The target is the bacterial ribosomal silencing factor RsfS.

Target sequence: MDTLDKAKLCMKIILERKAVDPVLFEVGKLTSIADYFLIASGTSSRQVQAMANHLLKKMKEAGFRAYGLEGAEEGHWILVDYGDIVIHLFYQPFREFYDLEGLWVEAPRITIDHPDLDGDIP

Starting nanobody, numbered sequentially: QVQLQESGGGLVQPGGSLRLSCAASGFTFSSYIMSWVRQAPGEGREWVSDINKKGDNAFYADSVKGRFTIARDNVKNTLYLLMDSLKSDDTAVYYCARRDLARGFSLSGFDHWGQGTQVTVSS

Backbone model:
């Protein structure tokens, strides 16, 4: 599975738990940290924690383990590091405060053209 | 080159107040979230507060909430920490730090630190 397909899988998984305003940035030409950043919000710290737990479970079932996990105890800003992809899950006020997206305004945004990525599959 | 220089530390009695300053140079100060971090003797570093780029919003550690106020002056390139109602537990070296959001590590993502200023609250 290439890195973009892996990033799209992450996007699909968090949308199953009602991720708000997910954005995928192609950052590999701008930084050495990762190839992609996936940024999304939850409407509460508990929803952010639930999204992160679901992501970890589903990615493990697909054969991928996180190299790092930060912020899970509070659920304000959870970082899940898969190496080539880093996922940032925010409770919305914290997303606005840190404005991580402002650092990557020049990065290409990857458009997901599959409507089934906006939540749970019936 | 990035430089951060703290000042304003000292010895104060419990219940007292101090204002710390951090002079920044060598980078576009207003483009960065800035932080205060402290280290008590024999302890690890403890995050104290973050302030956003504009200076109009801030987060605080629970241990200082309601007593400390972070502020910045983007014209003078200076970060402040206003400390009221000081306690012996606030005794520490206080560091000015710059967040490196390019790495995506919010809780440990500081790329530059000042030299620190000692605050001692004697009981």
């Amino acid at each position: 599975m290439d890195t973009l397909d892996k990033a799209k899988l992450c996007m699909k998984i968090i949308l199953e738990r009602k991720a708000v305003d997910p954005v995928l940035f192609e950052v590999g030409k701008l930084t050495s940290i990762a190839d992609y950043f996936l940024i999304a919000s939850g409407t509460s710290s508990r929803q952010v924690q639930a999204m992160a737990n679901h992501l970890l479970k589903k990615m493990k079932e697909a054969g991928f383990r996180a190299y790092g996990l930060e912020g899970a105890e509070e659920g304000h800003w959870i970082l899940v590091d898969y190496g080539d992809i880093v996922i940032h899950l925010f409770y919305q006020p914290f997303r606005e405060f840190y404005d991580l997206e402002g650092l990557w305004v020049e990065a290409p945004r990857i458009t997901i053209d599959h409507p089934d990525l906006d939540g749970d599959i019936p | 080159q990035v430089q951060l220089q703290e000042s304003g530390g000292g010895l104060v009695q419990p219940g007292g107040s101090l204002r710390l300053s951090c002079a920044a140079s060598g980078f576009t100060f207003s483009s960065y979230i800035m932080s205060w971090v402290r280290q008590a003797p024999g302890e690890g570093r403890e995050w104290v507060s973050d302030i956003n780029k504009k200076g109009d919003n801030a987060f605080y550690a629970d241990s200082v909430k309601g007593r400390f106020t972070i502020a910045r002056d983007n014209v003078k390139n200076t970060l402040y920490l206003l400390m009221d109602s000081l306690k012996s537990d606030d005794t520490a070296v206080y560091y000015c730090a710059r967040r490196d959001l390019a790495r995506g590590f919010s809780l440990s993502g500081f790329d530059h630190w000042g030299q620190g200023t000692q605050v001692t609250v004697s009981s």

All structures and binding outcomes described here come from computation, not from experiment.

The mutant N57S/L101I leaves predicted binding essentially unchanged. In CDR2, serine rests against target F97 as asparagine does. In CDR3, isoleucine keeps target L103 but exchanges target W77 and Y98 for L100, possibly an even trade of nonpolar contacts. The starting design remains the parent.

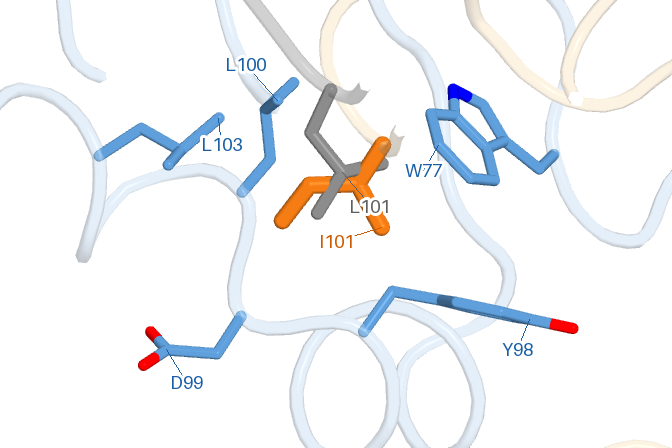
L101I near target W77, Y98, L100 and L103, with the old side chain in gray, the new one in orange and target residues in blue. Throughout, dashed lines are the polar contacts of just the one model drawn; the description keeps to bonds found in a majority of the models.

I33D/G104R is predicted to be severely damaging. In the parent, I33 of CDR1 lies against target F97 and Y98, while G104 of CDR3 grazes the target strand residues W77, L79 and H88. The mutant cannot be placed reliably, so its contacts are unknown. Charge beside aromatic rings or bulk in place of glycine could be responsible.

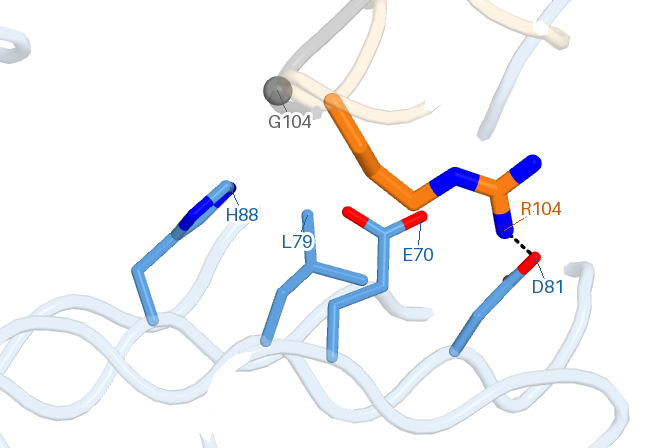
G104R with target E70, L79, D81 and H88.

With K53R/N57D, both in CDR2, predicted binding is improved. The lysine has no stable partner, whereas arginine hydrogen-bonds to the backbone of target Y98, and aspartate retains the contact with target F97. The guanidinium group is a good donor to backbone carbonyls and plausibly explains the gain, although neither substitution is tested alone. This mutant becomes the parent.

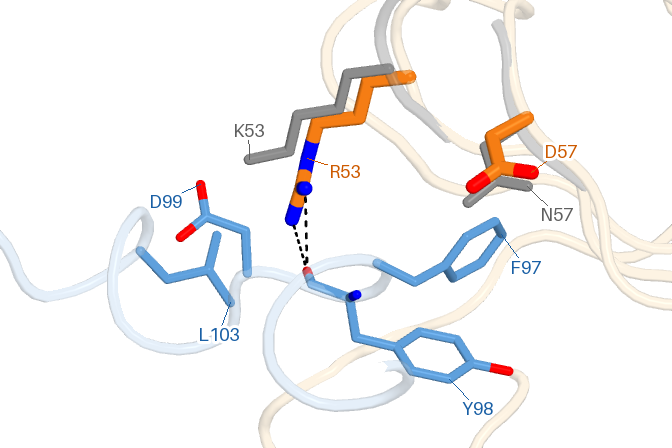
K53R/N57D with target F97, Y98, D99 and L103.

F59S/G104N is predicted to diminish binding. Binder F59 meets the helical target residues F94 and F97, but serine only brushes F97. The new CDR3 asparagine contacts target E70 and W77 and hydrogen-bonds to the W77 backbone, and binder R53 gains target L103. The loss of aromatic packing may outweigh these additions.

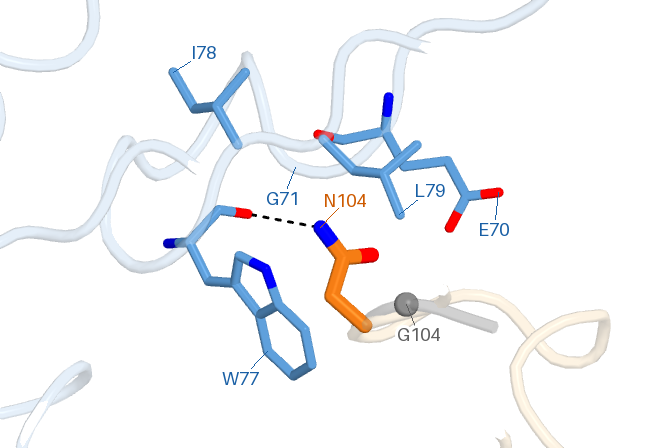
G104N with target E70, W77 and L79.

Predicted binding is reduced in G55T/F105R. Binder position 55 makes no lasting contact as either residue. Binder F105 sits against target W77 and Y98. Arginine gives up Y98 but contacts target E70, G71 and W77, forms a salt bridge with E74, and makes backbone-mediated hydrogen bonds with E70 and W77. These polar interactions may not repay the cost of shedding water, or threonine may strain CDR2.

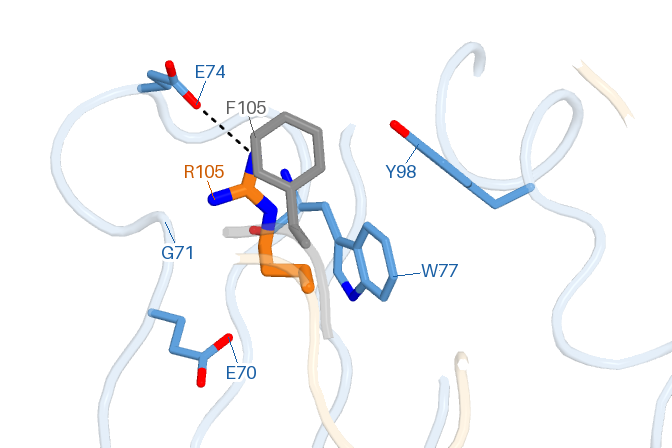
F105R with target E70, E74, W77 and Y98.

G104Y/F105W is predicted to be tolerated, without a clear gain, and the parent is kept. Tyrosine lacks even the glycine's faint contacts with target E70, W77 and L79, while tryptophan meets target L79 instead of W77 and Y98. The larger rings thus appear to rearrange the CDR3 contacts without extending them.

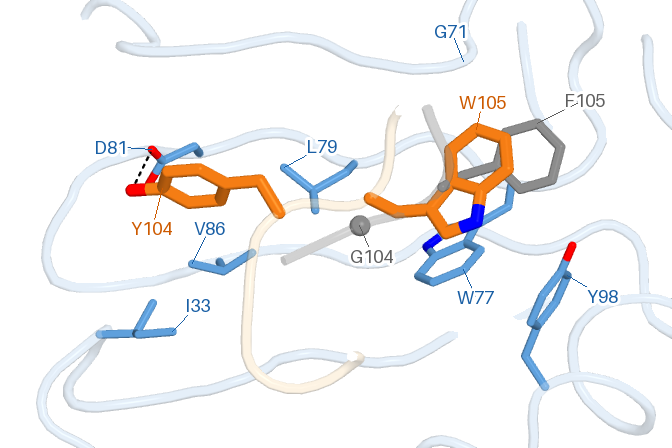
G104Y/F105W with target W77, L79 and Y98.

For I51L/G104P, predicted binding is reduced. Either residue at CDR2 position 51 only skims target F97. Proline settles against target W77 and L79, and binder R53 gains target L103 and a salt bridge with target D99. However, binder L101 loses target W77, Y98 and L100, suggesting that the rigid proline reshapes CDR3 and displaces a hydrophobic anchor.

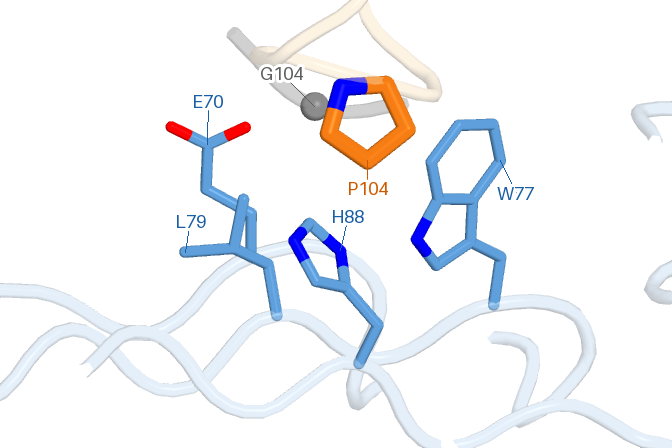
G104P with target E70, W77, L79 and H88.

L101V/G109A is predicted to boost binding. Valine keeps the leucine's contacts with target W77, Y98 and L100 and adds target L103, while binder R99 now reaches target Y98. The shorter side chain may let CDR3 sit closer to this nonpolar surface. Binder position 109 has no consistent contact before or after, but alanine could steady the loop. Both substitutions are carried forward.

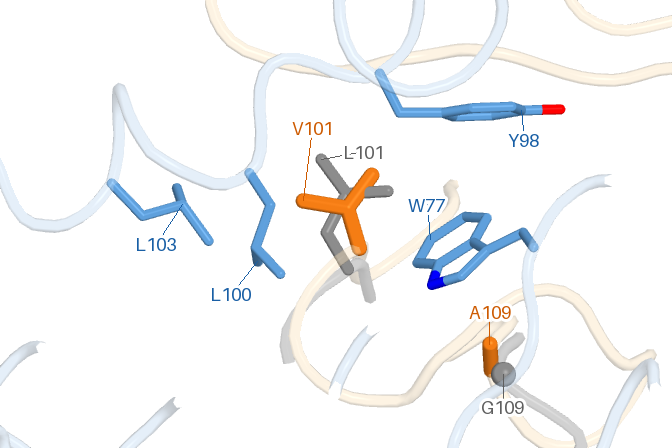
L101V/G109A with target W77, Y98, L100 and L103.

N52Y/F105I sharply reduces predicted binding. Tyrosine contacts target F97 from CDR2, as asparagine does, and isoleucine keeps target W77 while adding Y98. The contacts do not explain the decline.

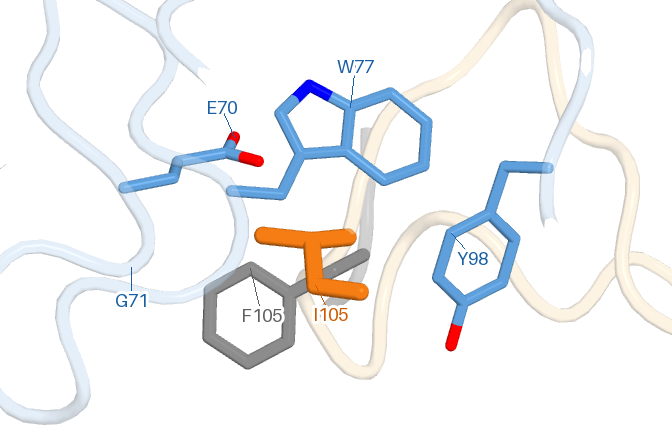
F105I with target E70, G71, W77 and Y98.

The pair I33V/F105M is predicted to be advantageous. The CDR1 valine retains target Y98 but not F97, methionine replaces phenylalanine against target W77, and binder V101 loses its own W77 contact. No added contact accounts for the gain, though a smaller residue and a more flexible one may fit with less strain. This mutant is the new parent.

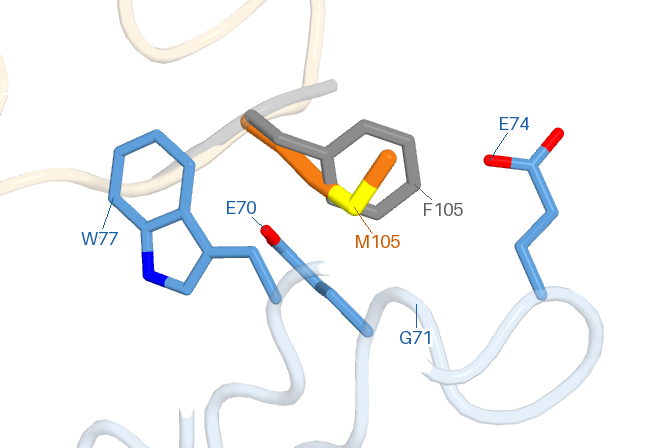
F105M with target E70, G71, E74 and W77.

In R53N/V101L, predicted binding is greatly reduced. Asparagine loses the arginine's hydrogen bond to the target Y98 backbone and finds no other stable partner. Leucine keeps target Y98, L100 and L103 and regains W77. The missing hydrogen bond is a likely cause, although the extra bulk at binder position 101 may contribute.

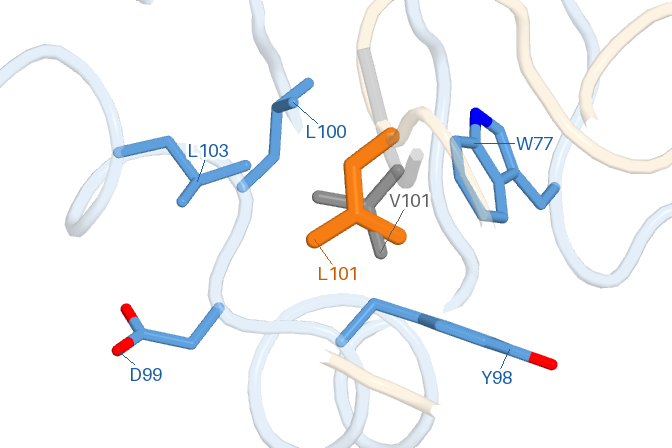
V101L with target W77, Y98, L100 and L103.

D50V/S106K is predicted to be highly damaging. In the parent, D50 of CDR2 lies against target F97 and Y98 and hydrogen-bonds to Y98, while S106 of CDR3 hydrogen-bonds to target E70. No dependable binding mode emerges for the mutant. The valine side chain cannot hydrogen-bond, and lysine may be too long to replace serine despite its complementary charge to E70.

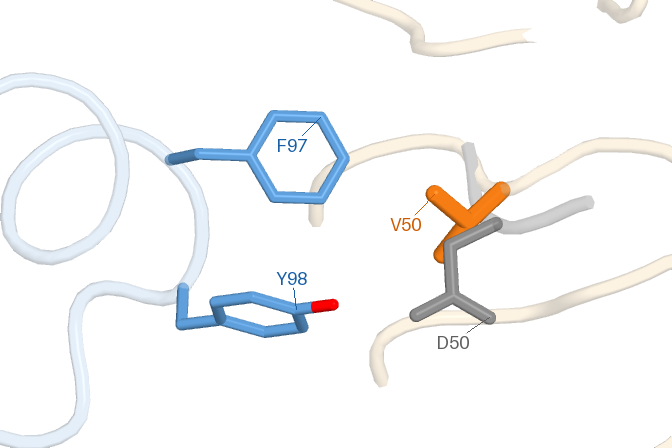
D50V with target F97 and Y98.

R53S/G104Y is predicted to diminish binding markedly. Serine forfeits the hydrogen bond to the target Y98 backbone, and tyrosine keeps only E70 and L79 among the glycine's glancing target contacts. Binder V101 also loses target Y98, although binder Y32 gains target L103. Because G104Y is tolerated alongside F105W in an earlier parent, and both mutants that remove R53 fare poorly, loss of the arginine is the likelier cause.

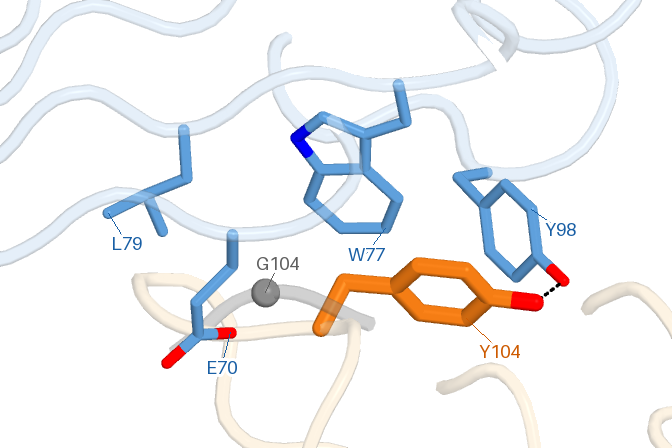
G104Y with target E70, W77, L79 and Y98.

Predicted binding is strongly reduced by D57W/G104I. In the parent, binder D57 contacts target F97, and binder G104 lightly meets target E70, W77, L79 and H88. The mutant's placement is too uncertain to assign contacts, but either larger side chain could crowd the interface.

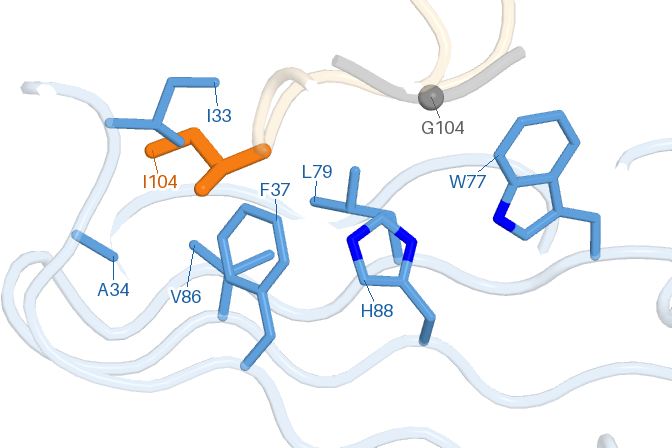
G104I, overlaid on the parent's pose, with target F37, W77, L79 and H88.

D50W/F59M is predicted to be very damaging. Binder D50 and F59 both contact target F97 and Y98, with F59 also reaching F94, whereas the mutant has no well-defined orientation on the target. Tryptophan replaces a small hydrogen-bond acceptor with a bulky ring, and methionine removes an aromatic face. Either could upset the fit of CDR2.

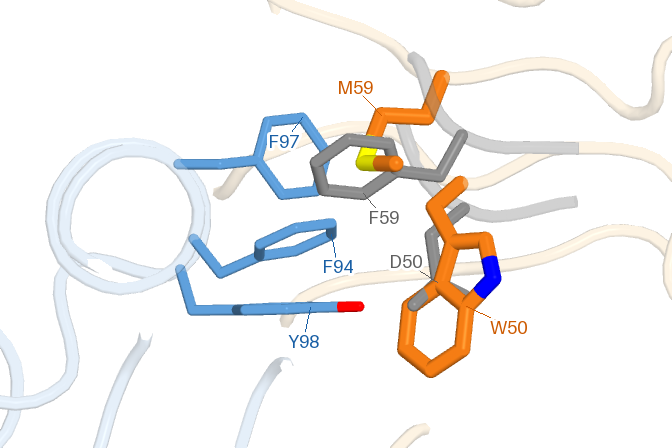
D50W/F59M with target F94, F97 and Y98.

The best design overall is I33V/K53R/N57D/L101V/F105M/G109A. Its predicted binding is much improved over the starting nanobody, and its interface is modelled with moderate confidence.

Final sequence: QVQLQESGGGLVQPGGSLRLSCAASGFTFSSYVMSWVRQAPGEGREWVSDINRKGDDAFYADSVKGRFTIARDNVKNTLYLLMDSLKSDDTAVYYCARRDVARGMSLSAFDHWGQGTQVTVSS

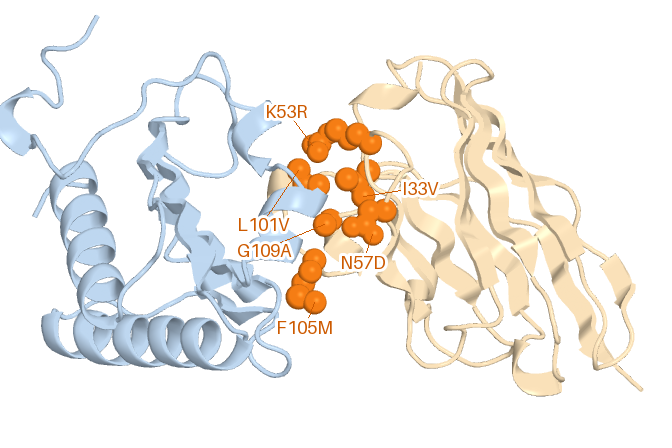
The final complex, with the target in pale blue, the binder in pale orange and the substituted side chains as orange spheres.

The predictions favor a binder that covers the helical target residues F94, F97, Y98, L100 and L103, together with the strand residue W77. Target Y98 is central, receiving hydrogen bonds from binder D50 and R53 and contacts from binder V33, F59, R99 and V101. Binder N52 and D57 help cover target F97, and binder A102 and R103 extend to target F37 and I33, respectively.

Because substitutions come in pairs, preferences at single binder positions are inferences. They point to compact hydrophobic side chains at 33 and 101, aspartate at 50, small polar residues at 52 and 57, arginine at 53 and an aromatic ring at 59. Further along CDR3, they favor methionine at 105 against target W77 and serine at 106 to hydrogen-bond with target E70. Glycine is the safest choice at 104, since no mutant replacing it improves predicted binding. The changes to avoid are charge at 33 or 105, bulky rings at 50, 52 or 57, and any new polar contact gained at the expense of packing on the target's aromatic residues.